The target is triphosphoribosyl-dephospho-CoA synthase from Pseudomonadota, possibly a single domain of it: PCHKNNNHRRAALRHARRGIGGKSMSALHSLRTTEGVNTHRGAIWALGLLVAAAALEPRRTQAGEVAARAGRIALLDDPAAAIGDSHGERVRRRYGVGGAREEARLGFPRAVRHGLPQLWRSREGGAGEQNARLDALLAIMSILDDTCVLHRAGRVGLAAMQDGARAVLAAGGSASLAGRRRLCELDRRLLALNASPGGAADLLAACLFLDRLPAVSGGWAGSL

The site is a mostly helical surface with adjoining loops, mixing hydrophobic and charged side chains. The binder is a 126-residue nanobody that starts as: QVQLVESGGGLVQAGDSLRLSCAASGRNINFLAAGWFRQALGKEREFVAVIDTYDGKTYYTDSVKGRFTISRDNAKNTVYLQMNSLKPEDTAVYYCARRFDNYEDTLRRPDGYEYWGQGTQVTVSS

Predicted complex (target, then binder):
Amino acid sequence: PCHKNNNHRRAALRHARRGIGGKSMSALHSLRTTEGVNTHRGAIWALGLLVAAAALEPRRTQAGEVAARAGRIALLDDPAAAIGDSHGERVRRRYGVGGAREEARLGFPRAVRHGLPQLWRSREGGAGEQNARLDALLAIMSILDDTCVLHRAGRVGLAAMQDGARAVLAAGGSASLAGRRRLCELDRRLLALNASPGGAADLLAACLFLDRLPAVSGGWAGSL
Amino acid sequence: QVQLVESGGGLVQAGDSLRLSCAASGRNINFLAAGWFRQALGKEREFVAVIDTYDGKTYYTDSVKGRFTISRDNAKNTVYLQMNSLKPEDTAVYYCARRFDNYEDTLRRPDGYEYWGQGTQVTVSS
């Protein structure tokens, strides 16, 4: 997905940014996965693991437990039956990073330990749902060795993205005035580098799935 | 809004046991770590115990290892501190706390916790 769907990844970033709450802000963020982008193979694969994990023990829906189960399922996956992303494999070898398969096998730590807490913290702080989702994406961007970004812009571009995401969060997040200024700077830099955080967006989808799962399953668990 | 309510404190003699409970009175609890802190008269609030809900690991301050056990009941959204072999130096106000993240290097620091209870007094007489 990193190579073939750059327009879709840009649309996903604009989608994630639509929740900035800006009136005329061009750096929009919200999740819009339907603009002909139903072919995000990394997100579909990760969500498939999480759905399977949730189905194995429907009454145990705590995010860490589900993600750990998904990791065990990912360990059973045949490495030779790779997802068919030769650019991702080249990037992983060239830069020495583990990628989406390693993330899943570890139990999705960037989604669970970084994305989810930021999502919750931003909601509690009054950012609103769209800004909270963007802040979660930024939290993931700040610590992820994103293979899509490495492919397009190398280590320098990755560091610029990670530092920019940290700067937005440090300035108070995407719902704050200072944070929005940093976000606009980051967006412009990513456009100039022709880079899109596809890996982070895939993990945001995982965060949103894990976040919603207790509510969707609550009727069963609540009857205990 | 999440509100944490401690119960189970009181006056006991050295050697006795107490069980503290911390229930959340609010809807849905999104947190990855929950713990207990205590504050003796004239001292700073100090770490007692924490449980990481992601992997279930528990951490204790040295002075309570082997005597105190932190646990949780997800169905009741409640965290417990079982305190055995109590000593006069355990006398303090005990606070439960929860935090969104579970960053291991900071779990023992009170400044990382978003929600706090009002505290329950534990007094251990000699």

Numbering runs sequentially along each chain, not by an antibody scheme. All structures here are predicted, and the binding outcomes are computed from them rather than measured. Each trial alters the reference, meaning the best design so far.

Q: How do methionine in place of Ile29 and valine in place of Thr53 affect the binder's affinity?

A: Predicted affinity increases, and this variant becomes the reference. In CDR1, Ile29 has no stable contact, whereas methionine rests against target Gln62 and Pro214, perhaps through its longer reach. In CDR2, valine packs against Gln62, which threonine only grazes. Binder Phe31 gains a backbone hydrogen bond to Gln62 and framework Arg72 a salt bridge to target Glu65, though binder Leu32 leaves target Trp120. Neither substitution can be credited alone.

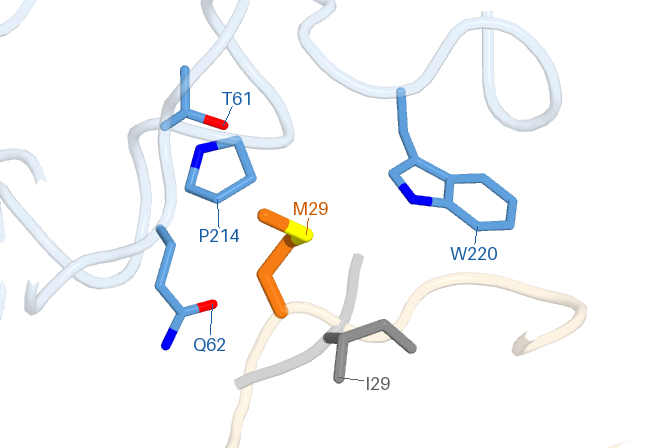
Methionine (orange) in place of Ile29 (gray), with target Gln62 and Pro214 (blue). Dashes in these pictures mark polar contacts in a single prediction; the description keeps to bonds found in a majority of the models.

Q: Do phenylalanine in place of Asn30 and tyrosine in place of Phe100 cost any binding?

A: Yes, predicted binding falls sharply. In the reference, Asn30 hydrogen-bonds to target Trp120, and Phe100 in CDR3 lies against target Pro117, Trp120, Arg121 and Glu124. The variant cannot be placed reliably, so crowding around Trp120 is only a possible explanation.

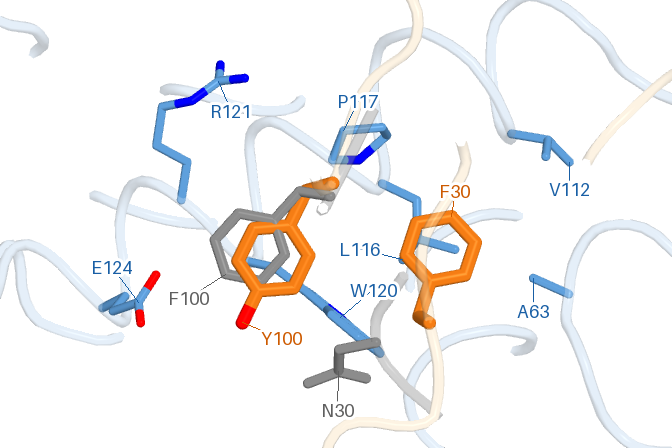
Phenylalanine in place of Asn30 and tyrosine in place of Phe100, with target Pro117 and Trp120.

Q: How does a variant with leucine in place of Asn30 and serine in place of Tyr54 rank?

A: Far below the reference in predicted binding, with no dependable pose. Tyr54 contacts target Gly64, Gly107, Pro109, Val112 and Arg113 and hydrogen-bonds to the backbone of Leu106 and Gly107. Serine is probably too short for this, and leucine's side chain cannot reproduce Asn30's hydrogen bond.

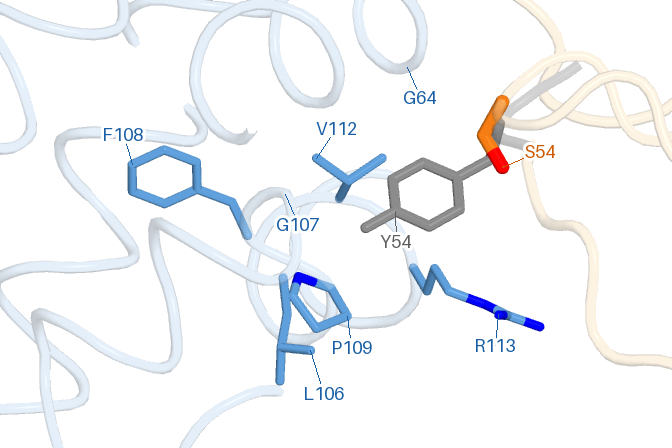
Serine in place of Tyr54, with target Leu106, Gly107, Val112 and Arg113.

Q: What do glutamine in place of Met29 and tryptophan in place of Tyr103 do to affinity?

A: Computed affinity increases, and both substitutions carry forward into the reference. Glutamine keeps the contact with target Gln62 but gives up Pro214. In CDR3, tryptophan lies against target Arg113 and His114, which tyrosine only brushes. Its broader ring plausibly suits these flat side chains, although its effect is not isolated.

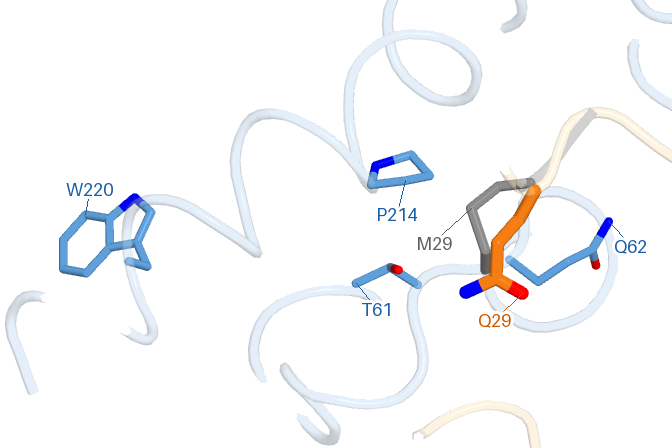
Glutamine in place of Met29, with target Gln62 and Pro214.

Q: Is there a binding cost to valine in place of Arg27 and glycine in place of Asp101?

A: Yes, a large predicted loss. Arg27 touches target Pro214 and Gly218 and hydrogen-bonds to the Pro214 backbone, while valine makes no lasting contact. Glycine gives up Asp101's salt bridge to target Arg121 and most of its packing on Pro117. Binder Asp52 and Asp55 gain salt bridges to target Arg113, apparently without compensating.

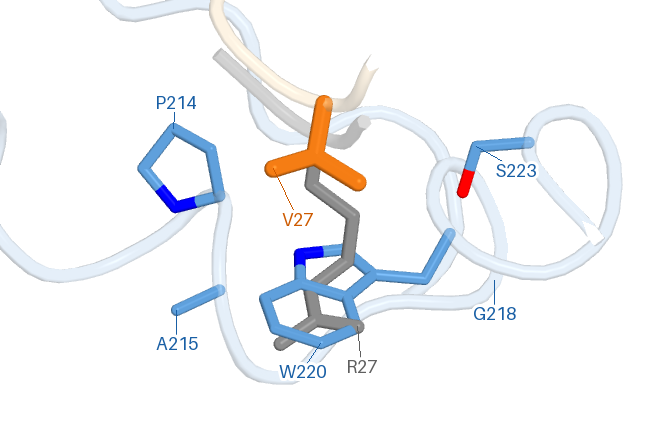
Valine in place of Arg27, with target Pro214 and Gly218.

Q: Where does a variant with tyrosine in place of Val53 and glutamine in place of Asp101 rank?

A: Far below the reference, by prediction. Val53 only skims target Gln62 and Glu65, and a large ring may not fit there. Neutral glutamine cannot retain the salt bridge to target Arg121. Both explanations are tentative because the variant's pose is uncertain.

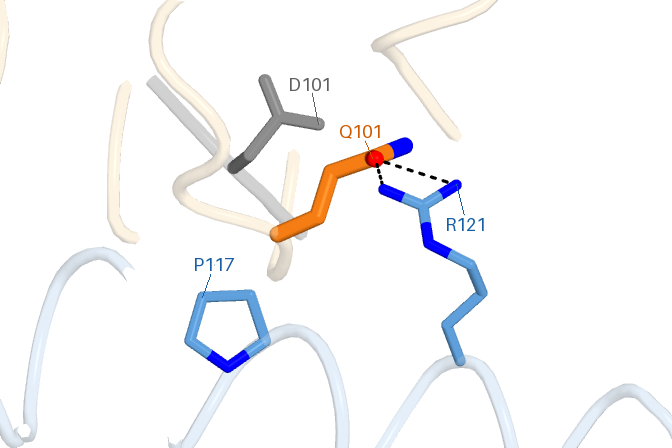
Glutamine in place of Asp101, with target Pro117 and Arg121.

Q: How does affinity respond to aspartate in place of both Trp103 and Glu114?

A: Modelled affinity decreases greatly, and no reliable pose emerges. Aspartate might seem to suit target Arg113 and His114, but it lacks the ring that covers them. Binder Glu114 hardly reaches target Arg121, so its contacts say little about the effect of shortening it.

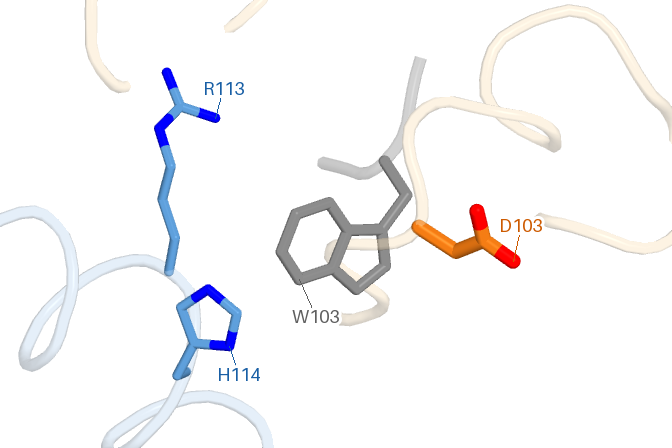
Aspartate in place of Trp103, with target Arg113 and His114.

Q: Do alanine in place of Phe100 and tyrosine in place of Glu114 cost any binding?

A: Yes, much of the predicted binding is lost. Alanine removes the ring spanning the target helix from Pro117 to Glu124. That probably matters more than changing the binder's peripheral Glu114, but there is no trustworthy pose to check.

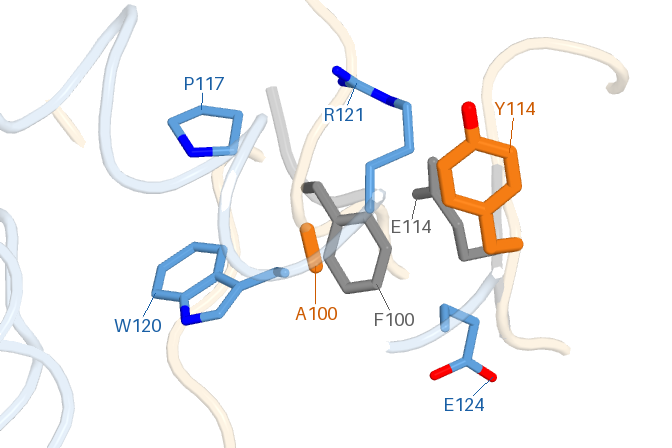
Alanine in place of Phe100 and tyrosine in place of Glu114, with target Trp120 and Arg121.

Q: How does a variant with phenylalanine in place of Tyr54 and tryptophan in place of Phe100 rank?

A: Far below the reference in computed binding, and its placement is unresolved. Both positions stay aromatic, but phenylalanine lacks the hydroxyl that can bond to the target backbone at Leu106 and Gly107. Tryptophan may also be too large beside target Trp120.

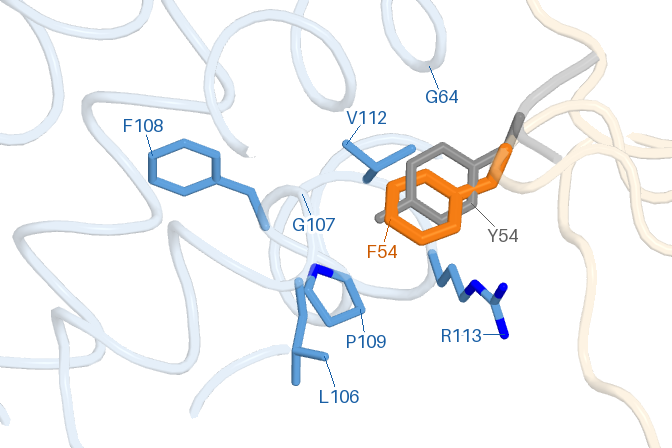
Phenylalanine in place of Tyr54, with target Leu106 and Gly107.

Q: What is the effect on affinity of leucine in place of Phe100 and arginine in place of Tyr115?

A: Predicted affinity decreases steeply. Leucine keeps target Trp120 and Arg121 but loses Pro117 and Glu124. Arginine trades Tyr115's packing and hydrogen bond with Glu124 for a salt bridge. Binder Asp52 and Asp55 pair with target Arg113, while binder Gln29, Asn30 and Asn74 each lose a contact. Added charge pairs seem a poor exchange for close fit.

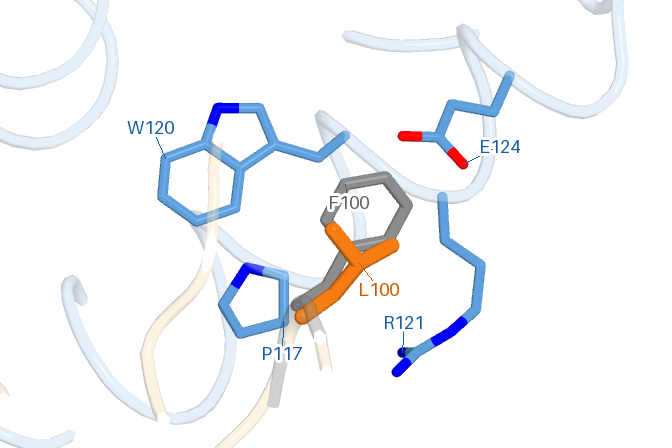
Leucine in place of Phe100, with target Pro117, Trp120, Arg121 and Glu124.

Q: Is there a binding cost to tyrosine in place of Phe31 and aspartate in place of Trp103?

A: Yes, predicted binding drops. Tyrosine preserves the hydrogen bond to target Gln62, which runs through the backbone. Aspartate loses hold of target Arg113 and His114, again suggesting that ring surface serves better than charge here. Binder Asn30 also loses its hydrogen bond to target Trp120.

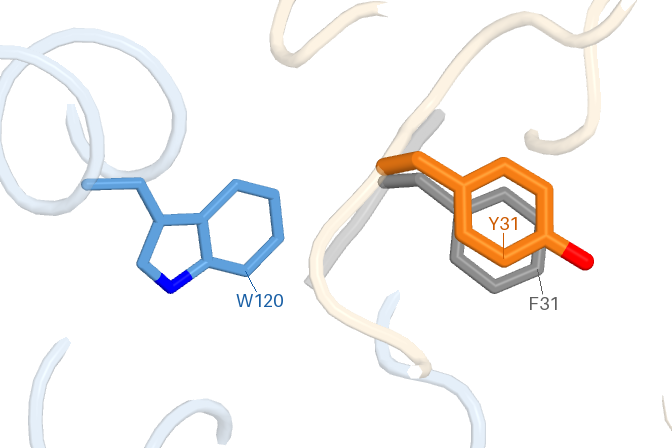
Tyrosine in place of Phe31, with target Trp120.

Q: Where does a variant with valine in place of Asn30 and tryptophan in place of Glu114 rank?

A: Far below the reference in expected binding. Valine's side chain cannot hydrogen-bond to target Trp120, and tryptophan adds bulk where glutamate scarcely meets target Arg121. Without a credible pose, the cause stays open.

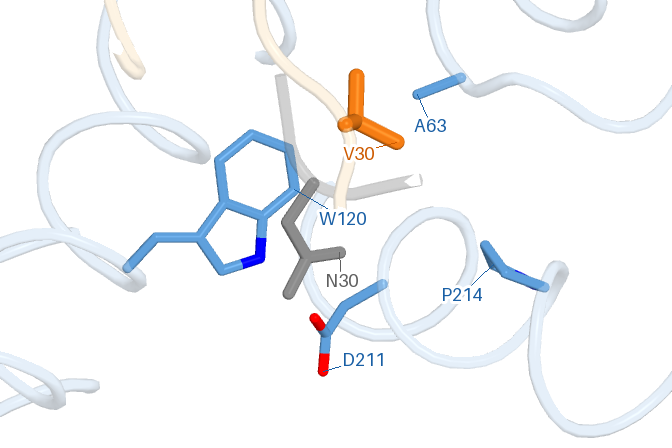
Valine in place of Asn30, with target Ala63 and Trp120.

Q: How do phenylalanine in place of Arg27 and isoleucine in place of Phe100 affect affinity?

A: Computed affinity decreases greatly, leaving no well-defined pose. Phenylalanine cannot supply arginine's hydrogen bond to target Pro214, and branched isoleucine may cover the target helix less well than a flat ring.

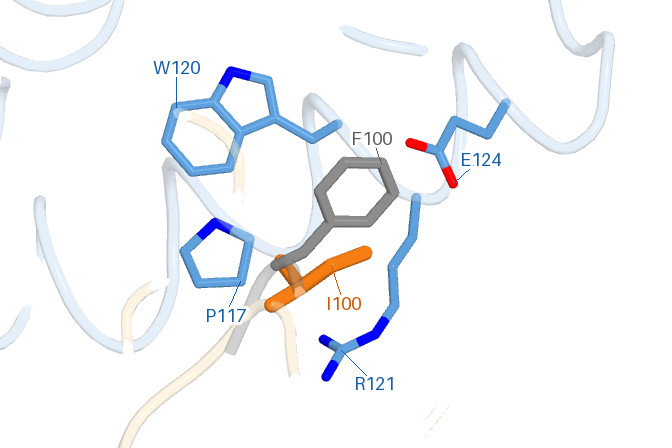
Isoleucine in place of Phe100, with target Pro117 and Trp120.

Q: Do tryptophan in place of Gln29 and tyrosine in place of Leu32 cost any binding?

A: Yes, the predicted loss is large. Gln29 rests on target Gln62, and Leu32 against target Val112 and Pro117. Bulky rings may overfill these spaces, though the new contacts cannot be modelled with confidence.

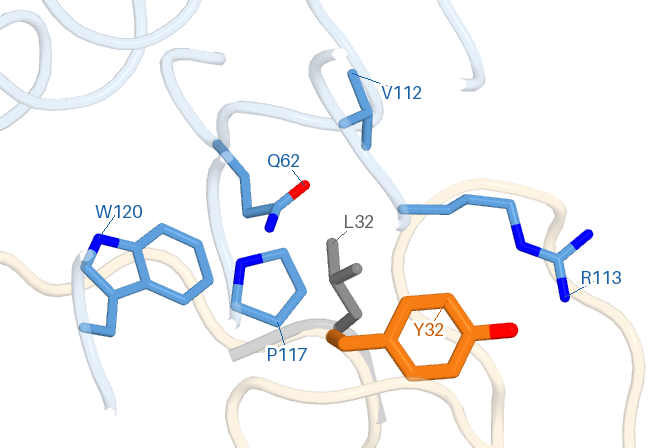
Tyrosine in place of Leu32, with target Val112 and Pro117.

The best design comes from the fourth trial, carries Gln29, Val53 and Trp103, and is predicted to bind far better than the start: QVQLVESGGGLVQAGDSLRLSCAASGRNQNFLAAGWFRQALGKEREFVAVIDVYDGKTYYTDSVKGRFTISRDNAKNTVYLQMNSLKPEDTAVYYCARRFDNWEDTLRRPDGYEYWGQGTQVTVSS

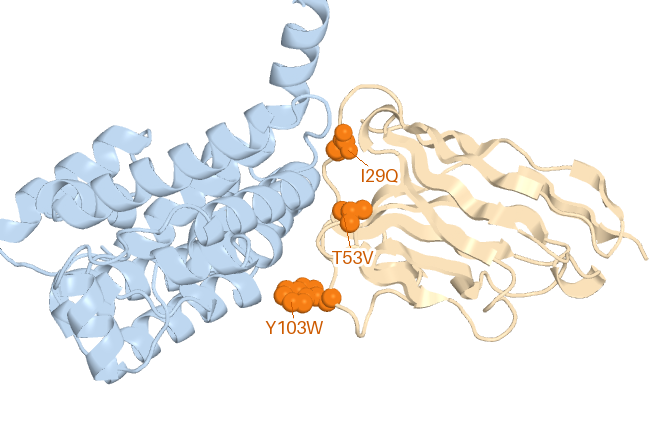
The final complex, with the target pale blue, the binder pale orange and side chains that differ from the start as orange spheres.

The predictions favor aromatic side chains along the target helix: binder Phe100 against target Pro117 and Trp120, Trp103 against target Arg113 and His114, Tyr115 at target Glu124, and Tyr54 reaching the adjacent loop backbone. They favor polar partners around these, with Arg27 at target Pro214, Asn30 at target Trp120 and Asp101 at target Arg121. Glutamine or methionine at binder position 29, valine at 53 and leucine at 32 complete the preferred surface.

Because the substitutions come in pairs, these individual preferences are inferences. The predictions argue against hydrophobic replacements for Asn30, resizing Phe100, removing Tyr54's hydroxyl, neutralizing Asp101 and exchanging aromatic packing for charge.